# Fitting a minibinder to the helix and strand surface of a YCII-related protein

The surface this binder covers, on a YCII-related domain-containing protein from Actinomycetes, consists of one face of a helix, the loop after it and the neighbouring strands. Small and hydrophobic side chains fill the middle, with charged ones at either end. The binder has 72 residues and lays two helices across the patch.

Target sequence: MQYMLLIYGNEEAWNDLETNGKDALDAAHREVFAELTAAGELVLSNELSPADAKVVRRTDDRLLVTDGPFTESKEMIGGFYLVDVANLDRAIEIAGKLEETTFSQVEVRAVMH

Starting binder: MTPEERARYLFERQIENLQKLIEELAELLEANPGGDFTPEEARRVRTLGFKITNNIFIIVDYYYYEIRPLEQ

Predicted structure:
Amino acid sequence: MQYMLLIYGNEEAWNDLETNGKDALDAAHREVFAELTAAGELVLSNELSPADAKVVRRTDDRLLVTDGPFTESKEMIGGFYLVDVANLDRAIEIAGKLEETTFSQVEVRAVMH
Amino acid sequence: MTPEERARYLFERQIENLQKLIEELAELLEANPGGDFTPEEARRVRTLGFKITNNIFIIVDYYYYEIRPLEQ
């Protein structure tokens, strides 16, 4: 079964990382990548830019384009894992390995098809 | 296991898994020479394509960050 792990962040968390935490975070992700890849559980992953996010919607046949993030909480998706695992419990276990759970959150969503 | 031994173990396991994925893809192609996949087979081919492509980049990155420094 496939699950999307949506990694959230916010401006404060990313500013803290920029000072001296980014290399450690990247190394932690490489460790998880290696474990999942060795087990055949990693389908795809990538990092998403915290800059230049746009929100698009249509109102009365007009496009409205604004800067992100979409939510008022200022939480924004900063990356994702697509995992292929036996069940939801394994997907949650993997999500719990992600360092971002210590200062933000990871949302686990089943892929429908 | 030491950190070095663990890194080499995980690197080898990643390579072995990539080899298995490529073999599975080859078997699916050989079983369907006319390209008439079932919906389940088509989904599996697509998933294998993503795994193989992404795993190559993960393995290359892992080598340069985790393996090459150990050889100094």
């Amino acid at each position: 079964m496939q699950y999307m792990l949506l990694i959230y962040g916010n401006e404060e968390a990313w500013n803290d990382l920029e000072t001296n935490g980014k290399d450690a975070l990247d190394a932690a992700h490489r460790e998880v990548f290696a474990e999942l890849t060795a087990a055949g559980e990693l389908v795809l992953s990538n990092e998403l830019s915290p800059a230049d996010a746009k929100v698009v919607r249509r109102t009365d046949d007009r496009l409205l384009v604004t800067d992100g993030p979409f939510t008022e909480s200022k939480e924004m998706i900063g990356g994702f894992y697509l995992v292929d695992v036996a069940n939801l419990d394994r997907a949650i276990e993997i999500a719990g390995k992600l360092e971002e759970t210590t200062f933000s959150q990871v949302e686990v969503r089943a892929v429908m098809h | 296991m030491t950190p070095e031994e663990r890194a080499r173990y995980l690197f080898e396991r990643q390579i072995e898994n990539l080899q298995k994925l490529i073999e599975e893809l080859a078997e699916l192609l050989e079983a369907n020479p006319g390209g008439d996949f079932t919906p389940e087979e088509a989904r599996r081919v697509r998933t294998l394509g993503f795994k193989i492509t992404n795993n190559i980049f993960i393995i290359v990155d892992y080598y340069y960050y985790e393996i090459r420094p150990l050889e100094q």

Every structure and binding outcome here comes from computation, not measurement.

Initially, binder helix 1 follows the target helix from Glu31 to Ala38. Helix 2 runs from the target's Gln2 and Asp84, over its Val43 and Phe33, to its Arg30. Each design adds mutations to the best binder so far, the incumbent.

## Along the target helix and strand

With L10F+N17Q in place, the binder is predicted to underperform the incumbent. Binder Leu10 rests on target Ala34, and Asn17 hydrogen-bonds to the backbone of target Thr37. Both replacements are larger and may spoil a close fit, but the variant has no reliable modelled placement to inspect.

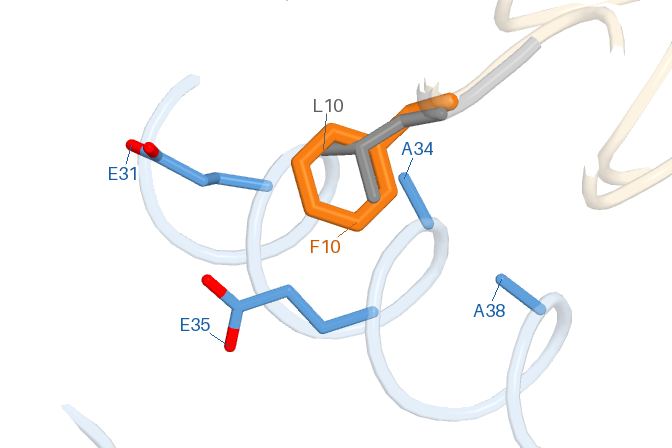
L10F beside target Glu31, Ala34, Glu35 and Ala38, with the old side chain gray, the new one orange and target residues blue. These views use one predicted model apiece and draw its polar contacts as dashes; a bond that most other predictions lack is treated as absent in the text.

The R6K+Y62K variant is compared with the incumbent, and its predicted binding is worse. Binder Arg6 forms salt bridges with target Glu31 and Glu35, while Tyr62 covers target Ala34. The new binding geometry is uncertain. Lysine preserves the charge at position 6, so the lost aromatic ring is a plausible cause.

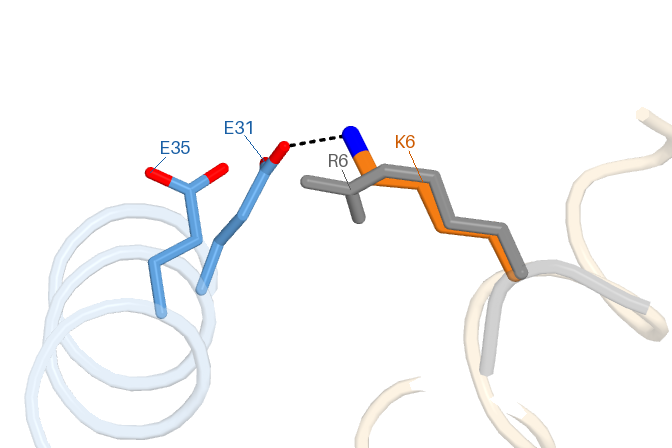
R6K beside target Glu31 and Glu35.

Between the incumbent and A7K+F50L, the better predicted binder is the variant. Binder position 7 makes no consistent target contact either way, and Leu50 sits against target Val43 as the phenylalanine did. An aliphatic side chain may suit that valine, but the contacts don't explain the gain. Both mutations carry forward.

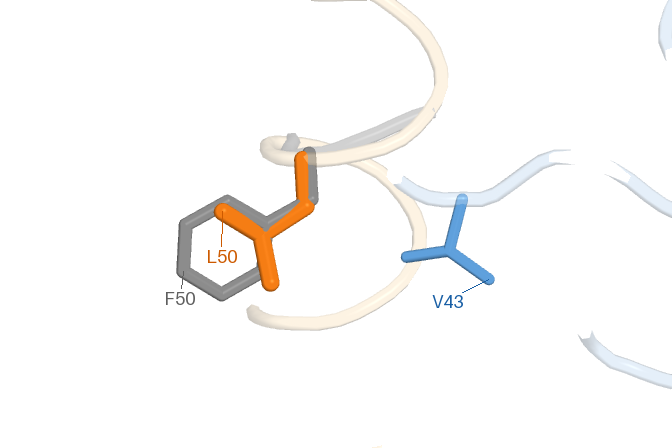
F50L beside target Val43.

## The charged ends and the helix face

With L10F+E66R, the binder is expected to fall far short of the incumbent, and no dependable complex emerges. Besides enlarging the side chain over target Ala34, this design removes binder Glu66's salt bridge to target Arg30. Putting a positive charge there probably turns attraction into repulsion.

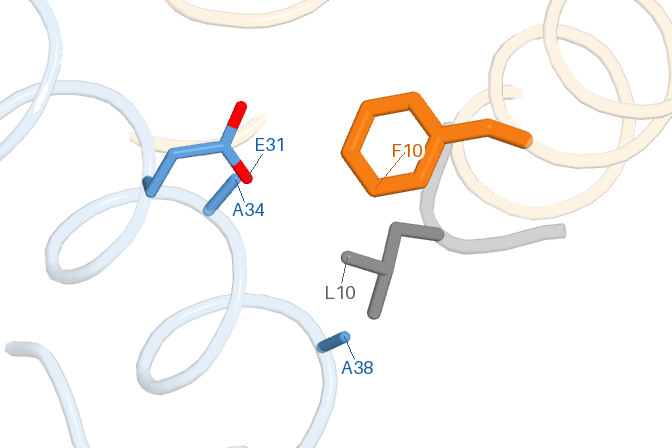
L10F beside target Glu31, Ala34 and Ala38.

Set against the incumbent, K51T+Y65D has far worse computed binding. Binder Lys51 hydrogen-bonds to the target's Gly40 backbone, lies along its Val43 and Asp84, and pairs with the Asp84 charge. Binder Tyr65 leans on target Arg30. Threonine lacks lysine's reach and charge, and aspartate lacks tyrosine's broad face, which may be why the variant cannot be placed reliably.

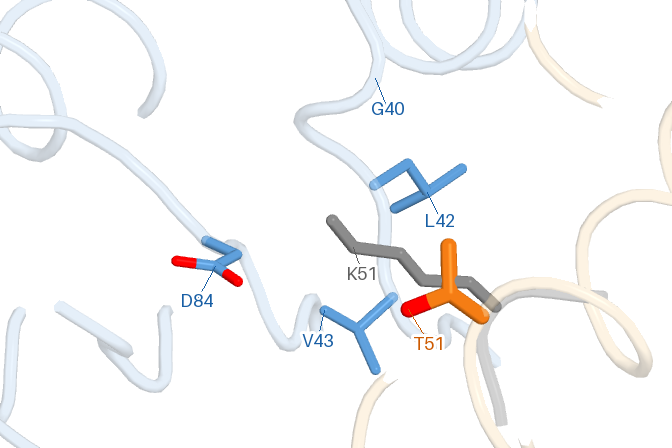
K51T beside target Gly40, Leu42, Val43 and Asp84.

Of the incumbent and L10I+Y65F, the incumbent is predicted to bind better. Binder Ile10 still meets target Ala34, and Phe65 still meets target Arg30, so the contacts leave the loss unexplained. Isoleucine's lower helix propensity or the missing tyrosine hydroxyl could contribute.

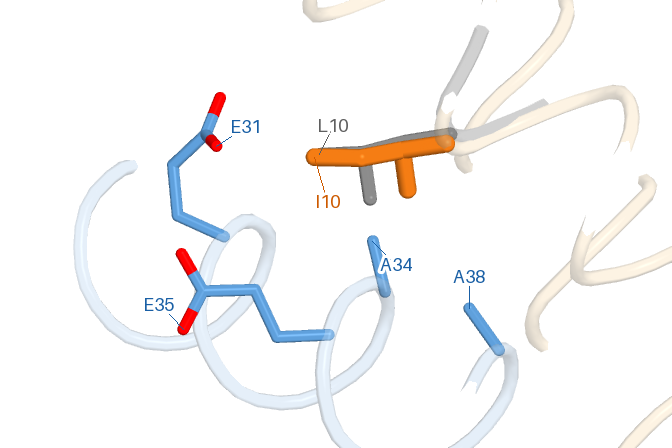
L10I beside target Glu31, Ala34, Glu35 and Ala38.

## The centre, around target Thr37

With Q14M+N17A in place, the binder is predicted to outbind the incumbent. Binder Met14 covers target Ala34, Thr37 and Ala38 as glutamine did, and its nonpolar chain plausibly suits their methyl groups better. Ala17 gives up the hydrogen bond to target Thr37 but still touches Ala38. Elsewhere, binder Asp61 gains a salt bridge to target Arg30, while Tyr62 gains contact with that arginine and a hydrogen bond to target Glu31. Both mutations are kept.

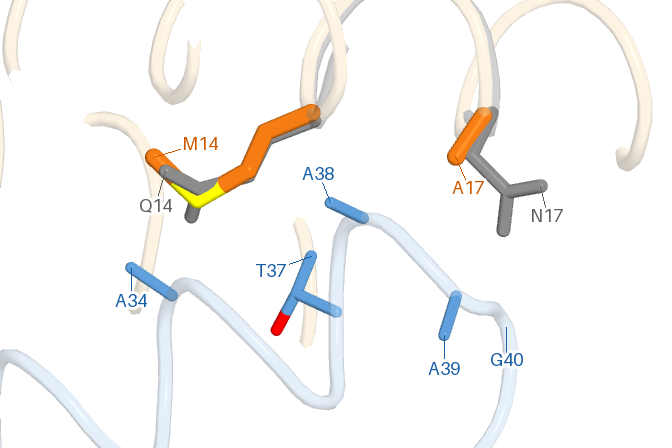
Q14M+N17A beside target Ala34, Thr37, Ala38, Ala39 and Gly40.

The F57P+I58V variant is weighed against this new incumbent, and its modelled binding is better. Binder position 57 has no lasting target contact before or after, and Val58 keeps target Phe33 but loses Leu42. Binder Asn55 now hydrogen-bonds to the target's Leu42 backbone, and Ile59 reaches target Thr37. The recently gained Asp61 salt bridge and Tyr62 hydrogen bond disappear, as does binder Asn54's contact with target Val43.

Proline usually disrupts a helix, so this result is surprising. Perhaps a bend or the smaller valine lets helix 2 settle differently. The pair carries forward.

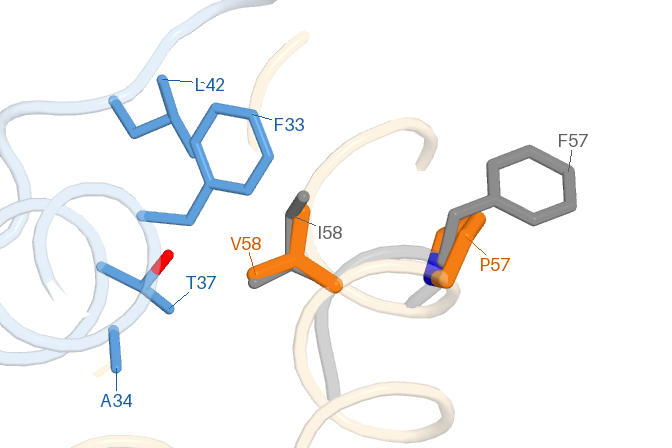
F57P+I58V beside target Phe33, Ala34, Thr37 and Leu42.

Between the incumbent and M14V+I59V, the stronger predicted binder is the incumbent, by far. Binder Val14 keeps methionine's partners, but Val59 no longer holds target Thr37. Binder Arg44 also loses its salt bridge to target Asp84, although Tyr62 engages target Glu31. The shorter side chains may leave the centre underfilled.

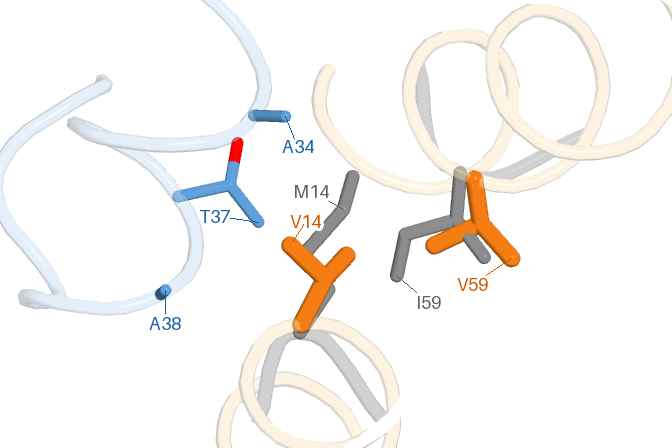
M14V+I59V beside target Ala34, Thr37 and Ala38.

## The rim, loop and strands

With L10M+R44H, the binder is predicted to roughly match the incumbent, which stays. Binder Met10 retains leucine's contacts with target Ala34 and Glu35, while His44 drops the bridge to target Asp84. Binder Arg6 loses its bridges too, Met14 leaves target Ala38, and Asn54 gains a hydrogen bond to the target's Val43 backbone. These outer salt bridges seem dispensable here.

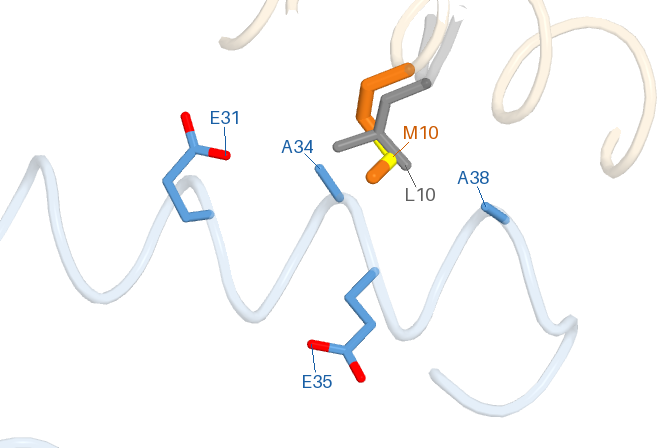
L10M beside target Glu31, Ala34, Glu35 and Ala38.

Compared with the incumbent, R43K+N55S has about equal computed binding and is not adopted. Binder Arg43 only grazes target His113, whereas Lys43 lies against it and bonds to its backbone. Ser55 loses the bond to target Leu42 and most contact with target Thr37, which binder Ile59 also leaves. Gains and losses may cancel.

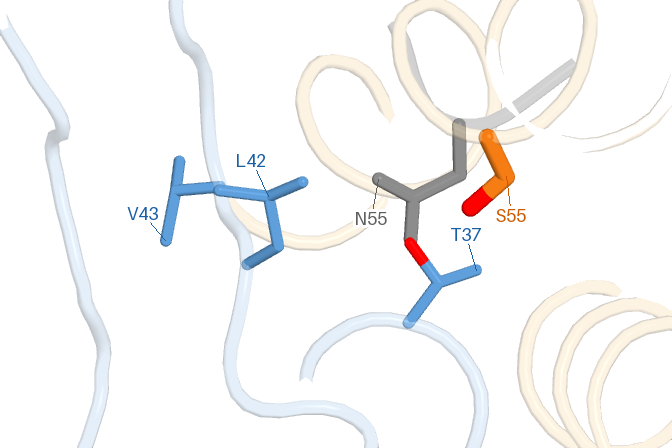
N55S beside target Thr37, Leu42 and Val43.

Of the incumbent and K51I+Y65P, the incumbent is expected to bind far better. The variant finds no convincing position on the target. Isoleucine cannot reproduce lysine's polar bonds to target Gly40 and Asp84, while proline removes the ring against target Arg30 and may distort the binder helix.

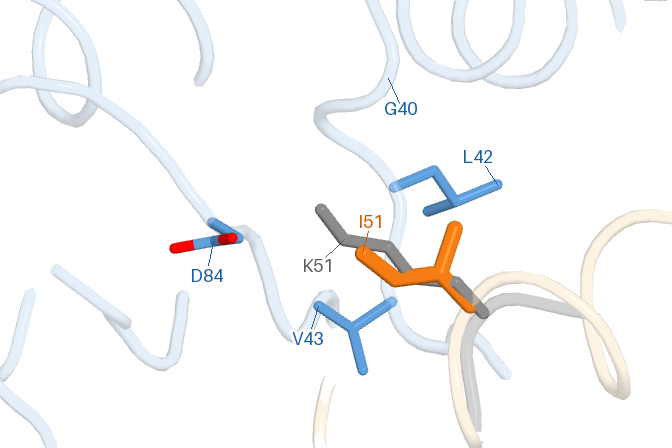
K51I beside target Gly40, Leu42, Val43 and Asp84.

With N54W+V58L in place, the binder is predicted to trail the incumbent. Binder Trp54 touches target Leu44, as asparagine did, with no new partner for its bulk. Leu58 keeps target Phe33 and adds Leu42. Reaching more residues need not improve the fit, and crowding is one possible explanation.

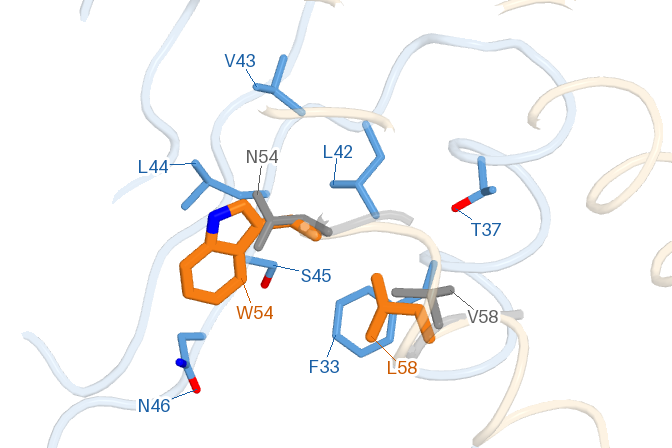
N54W+V58L beside target Phe33, Thr37 and Leu42 through Asn46.

The K51R+Y65H variant is assessed against the incumbent, and its predicted binding is far worse. Binder Arg51 retains target Gly40 and Val43 but misses Asp84. Binder Arg44 loses Asp84 too, and Thr47 loses its hydrogen bond to target Gln2. His65 keeps contact with target Arg30 and adds a hydrogen bond, binder Asp61 bridges to the same arginine, and Arg13 reaches target Ala38. These gains apparently cannot offset loosening the Asp84 end.

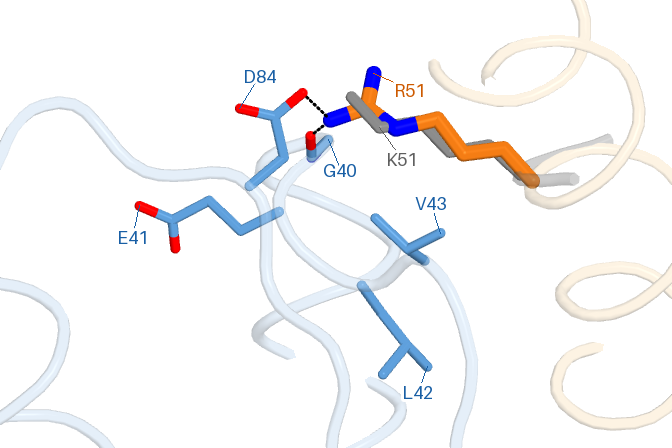
K51R beside target Gly40 through Val43 and Asp84.

Between the incumbent and R43E+N54F, neither is the clearly better predicted binder, so the incumbent stays. Binder position 43 just brushes target His113 with either charge. Phe54 extends from target Leu44 onto Phe33, Leu42, Val43 and Ser45, and binder Asn55 gains a hydrogen bond to target Thr37. The contacts don't show why this broader coverage brings no benefit.

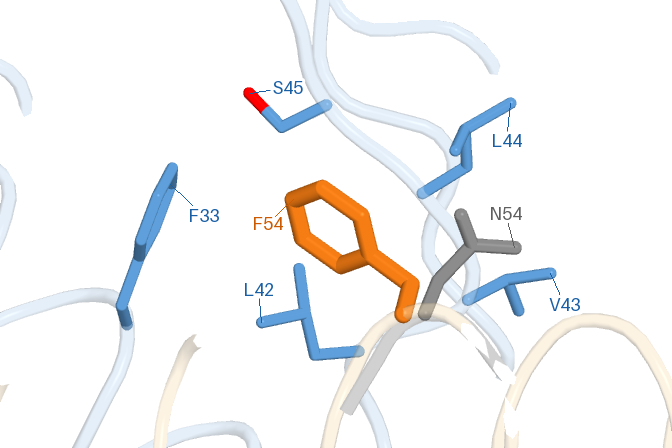
N54F beside target Phe33 and Leu42 through Ser45.

## Around target Arg30, Glu31 and Asp84

With R43T+E66W, the binder is predicted to underperform the incumbent by a wide margin. Thr43 gives up only a marginal touch on target His113. Trp66 lies against target Arg30 and hydrogen-bonds to Glu31, removing a like-charge pairing with Glu31 but also the Arg30 salt bridge. That bridge is the likelier cost, even though binder Asp61 now pairs with Arg30 and Tyr62 bonds to Glu31.

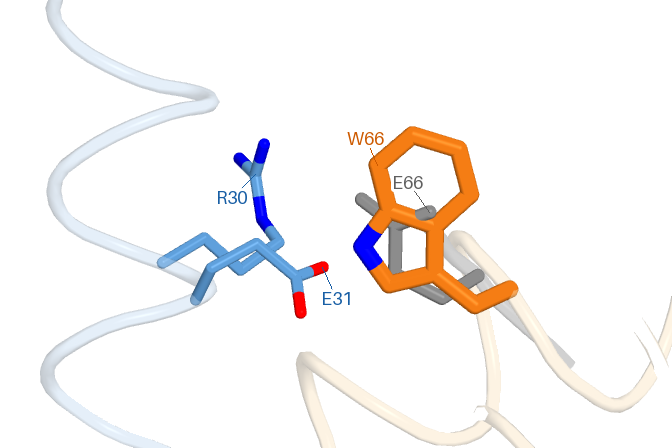
E66W beside target Arg30 and Glu31.

Set against the incumbent, R6L+I59Y has roughly equivalent modelled binding and is not kept. Binder Leu6 abandons target Glu31 and Glu35, and Tyr59 loses target Thr37. Binder Asn55 may compensate by hydrogen-bonding to that threonine and nestling against target Leu42.

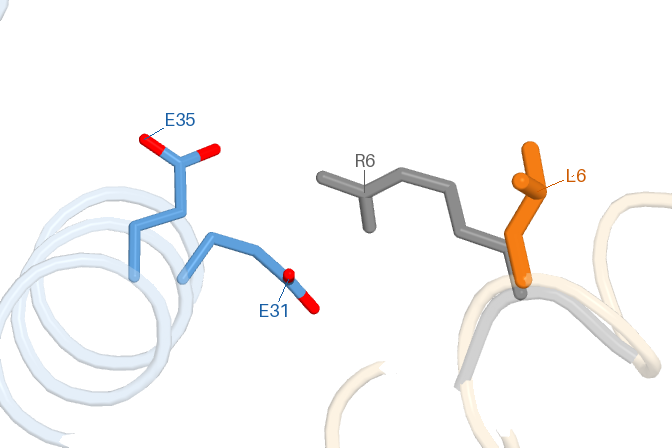
R6L beside target Glu31 and Glu35.

Of the incumbent and R6N+Y62I, the better predicted binder is the incumbent. Binder Asn6 loses the same salt bridges, Ile62 keeps target Ala34 and adds Arg30, and Glu66 no longer sits close to target Glu31. Since other designs tolerate losing the Arg6 bridges, suspicion falls on removing the tyrosine.

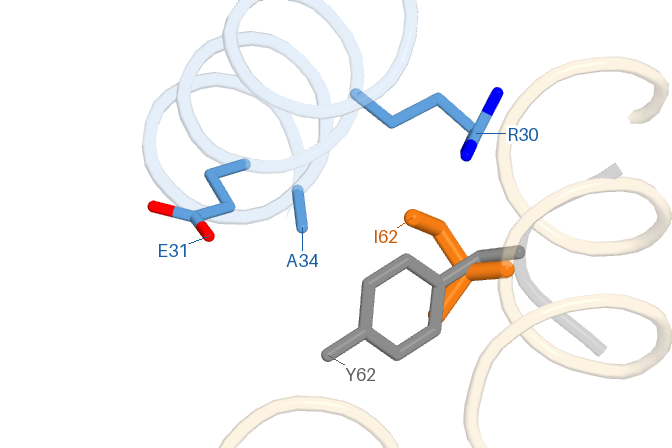
Y62I beside target Arg30, Glu31 and Ala34.

With M14G+K51W in place, the binder is expected to do far worse than the incumbent, and its placement is unresolved. Glycine removes the side chain covering target Ala34, Thr37 and Ala38 and tends to destabilize helices. Tryptophan brings bulk but no charge for target Asp84. Either could be responsible.

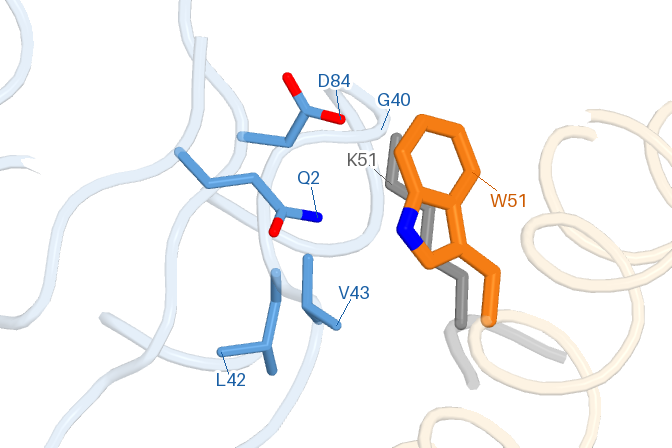
K51W beside target Gln2, Gly40, Leu42, Val43 and Asp84.

## The whole interface

The best design carries A7K+Q14M+N17A+F50L+F57P+I58V. It is predicted to bind far better than the start, with a confidently modelled interface.

Final binder: MTPEERKRYLFERMIEALQKLIEELAELLEANPGGDFTPEEARRVRTLGLKITNNIPVIVDYYYYEIRPLEQ

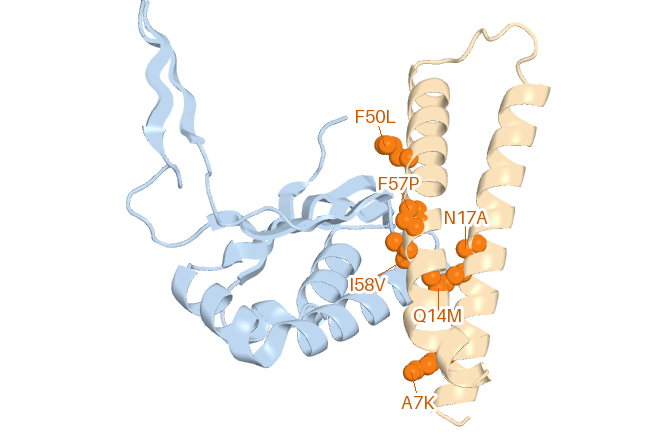
The final complex, with the target pale blue, the binder pale orange and side chains that differ from the start as orange spheres.

The predictions favor moderately sized nonpolar side chains in the centre: binder Leu10, Met14 and Ala17 on the target helix, Leu50 on target Val43, Val58 on target Phe33 and Ile59 on target Thr37. Mutations come in pairs throughout, so individual preferences are inferences, and Pro57 is no general argument for proline in helices.

At the ends, they favor binder Lys51 reaching target Gly40 and Asp84, an acidic Glu66 opposite target Arg30, and tyrosines at binder positions 62 and 65. Binder positions 6, 43 and 44 look more forgiving. The changes to avoid, by these predictions, are replacing Lys51 (even with arginine), removing the charge at 66, putting phenylalanine at 10 and shortening Met14.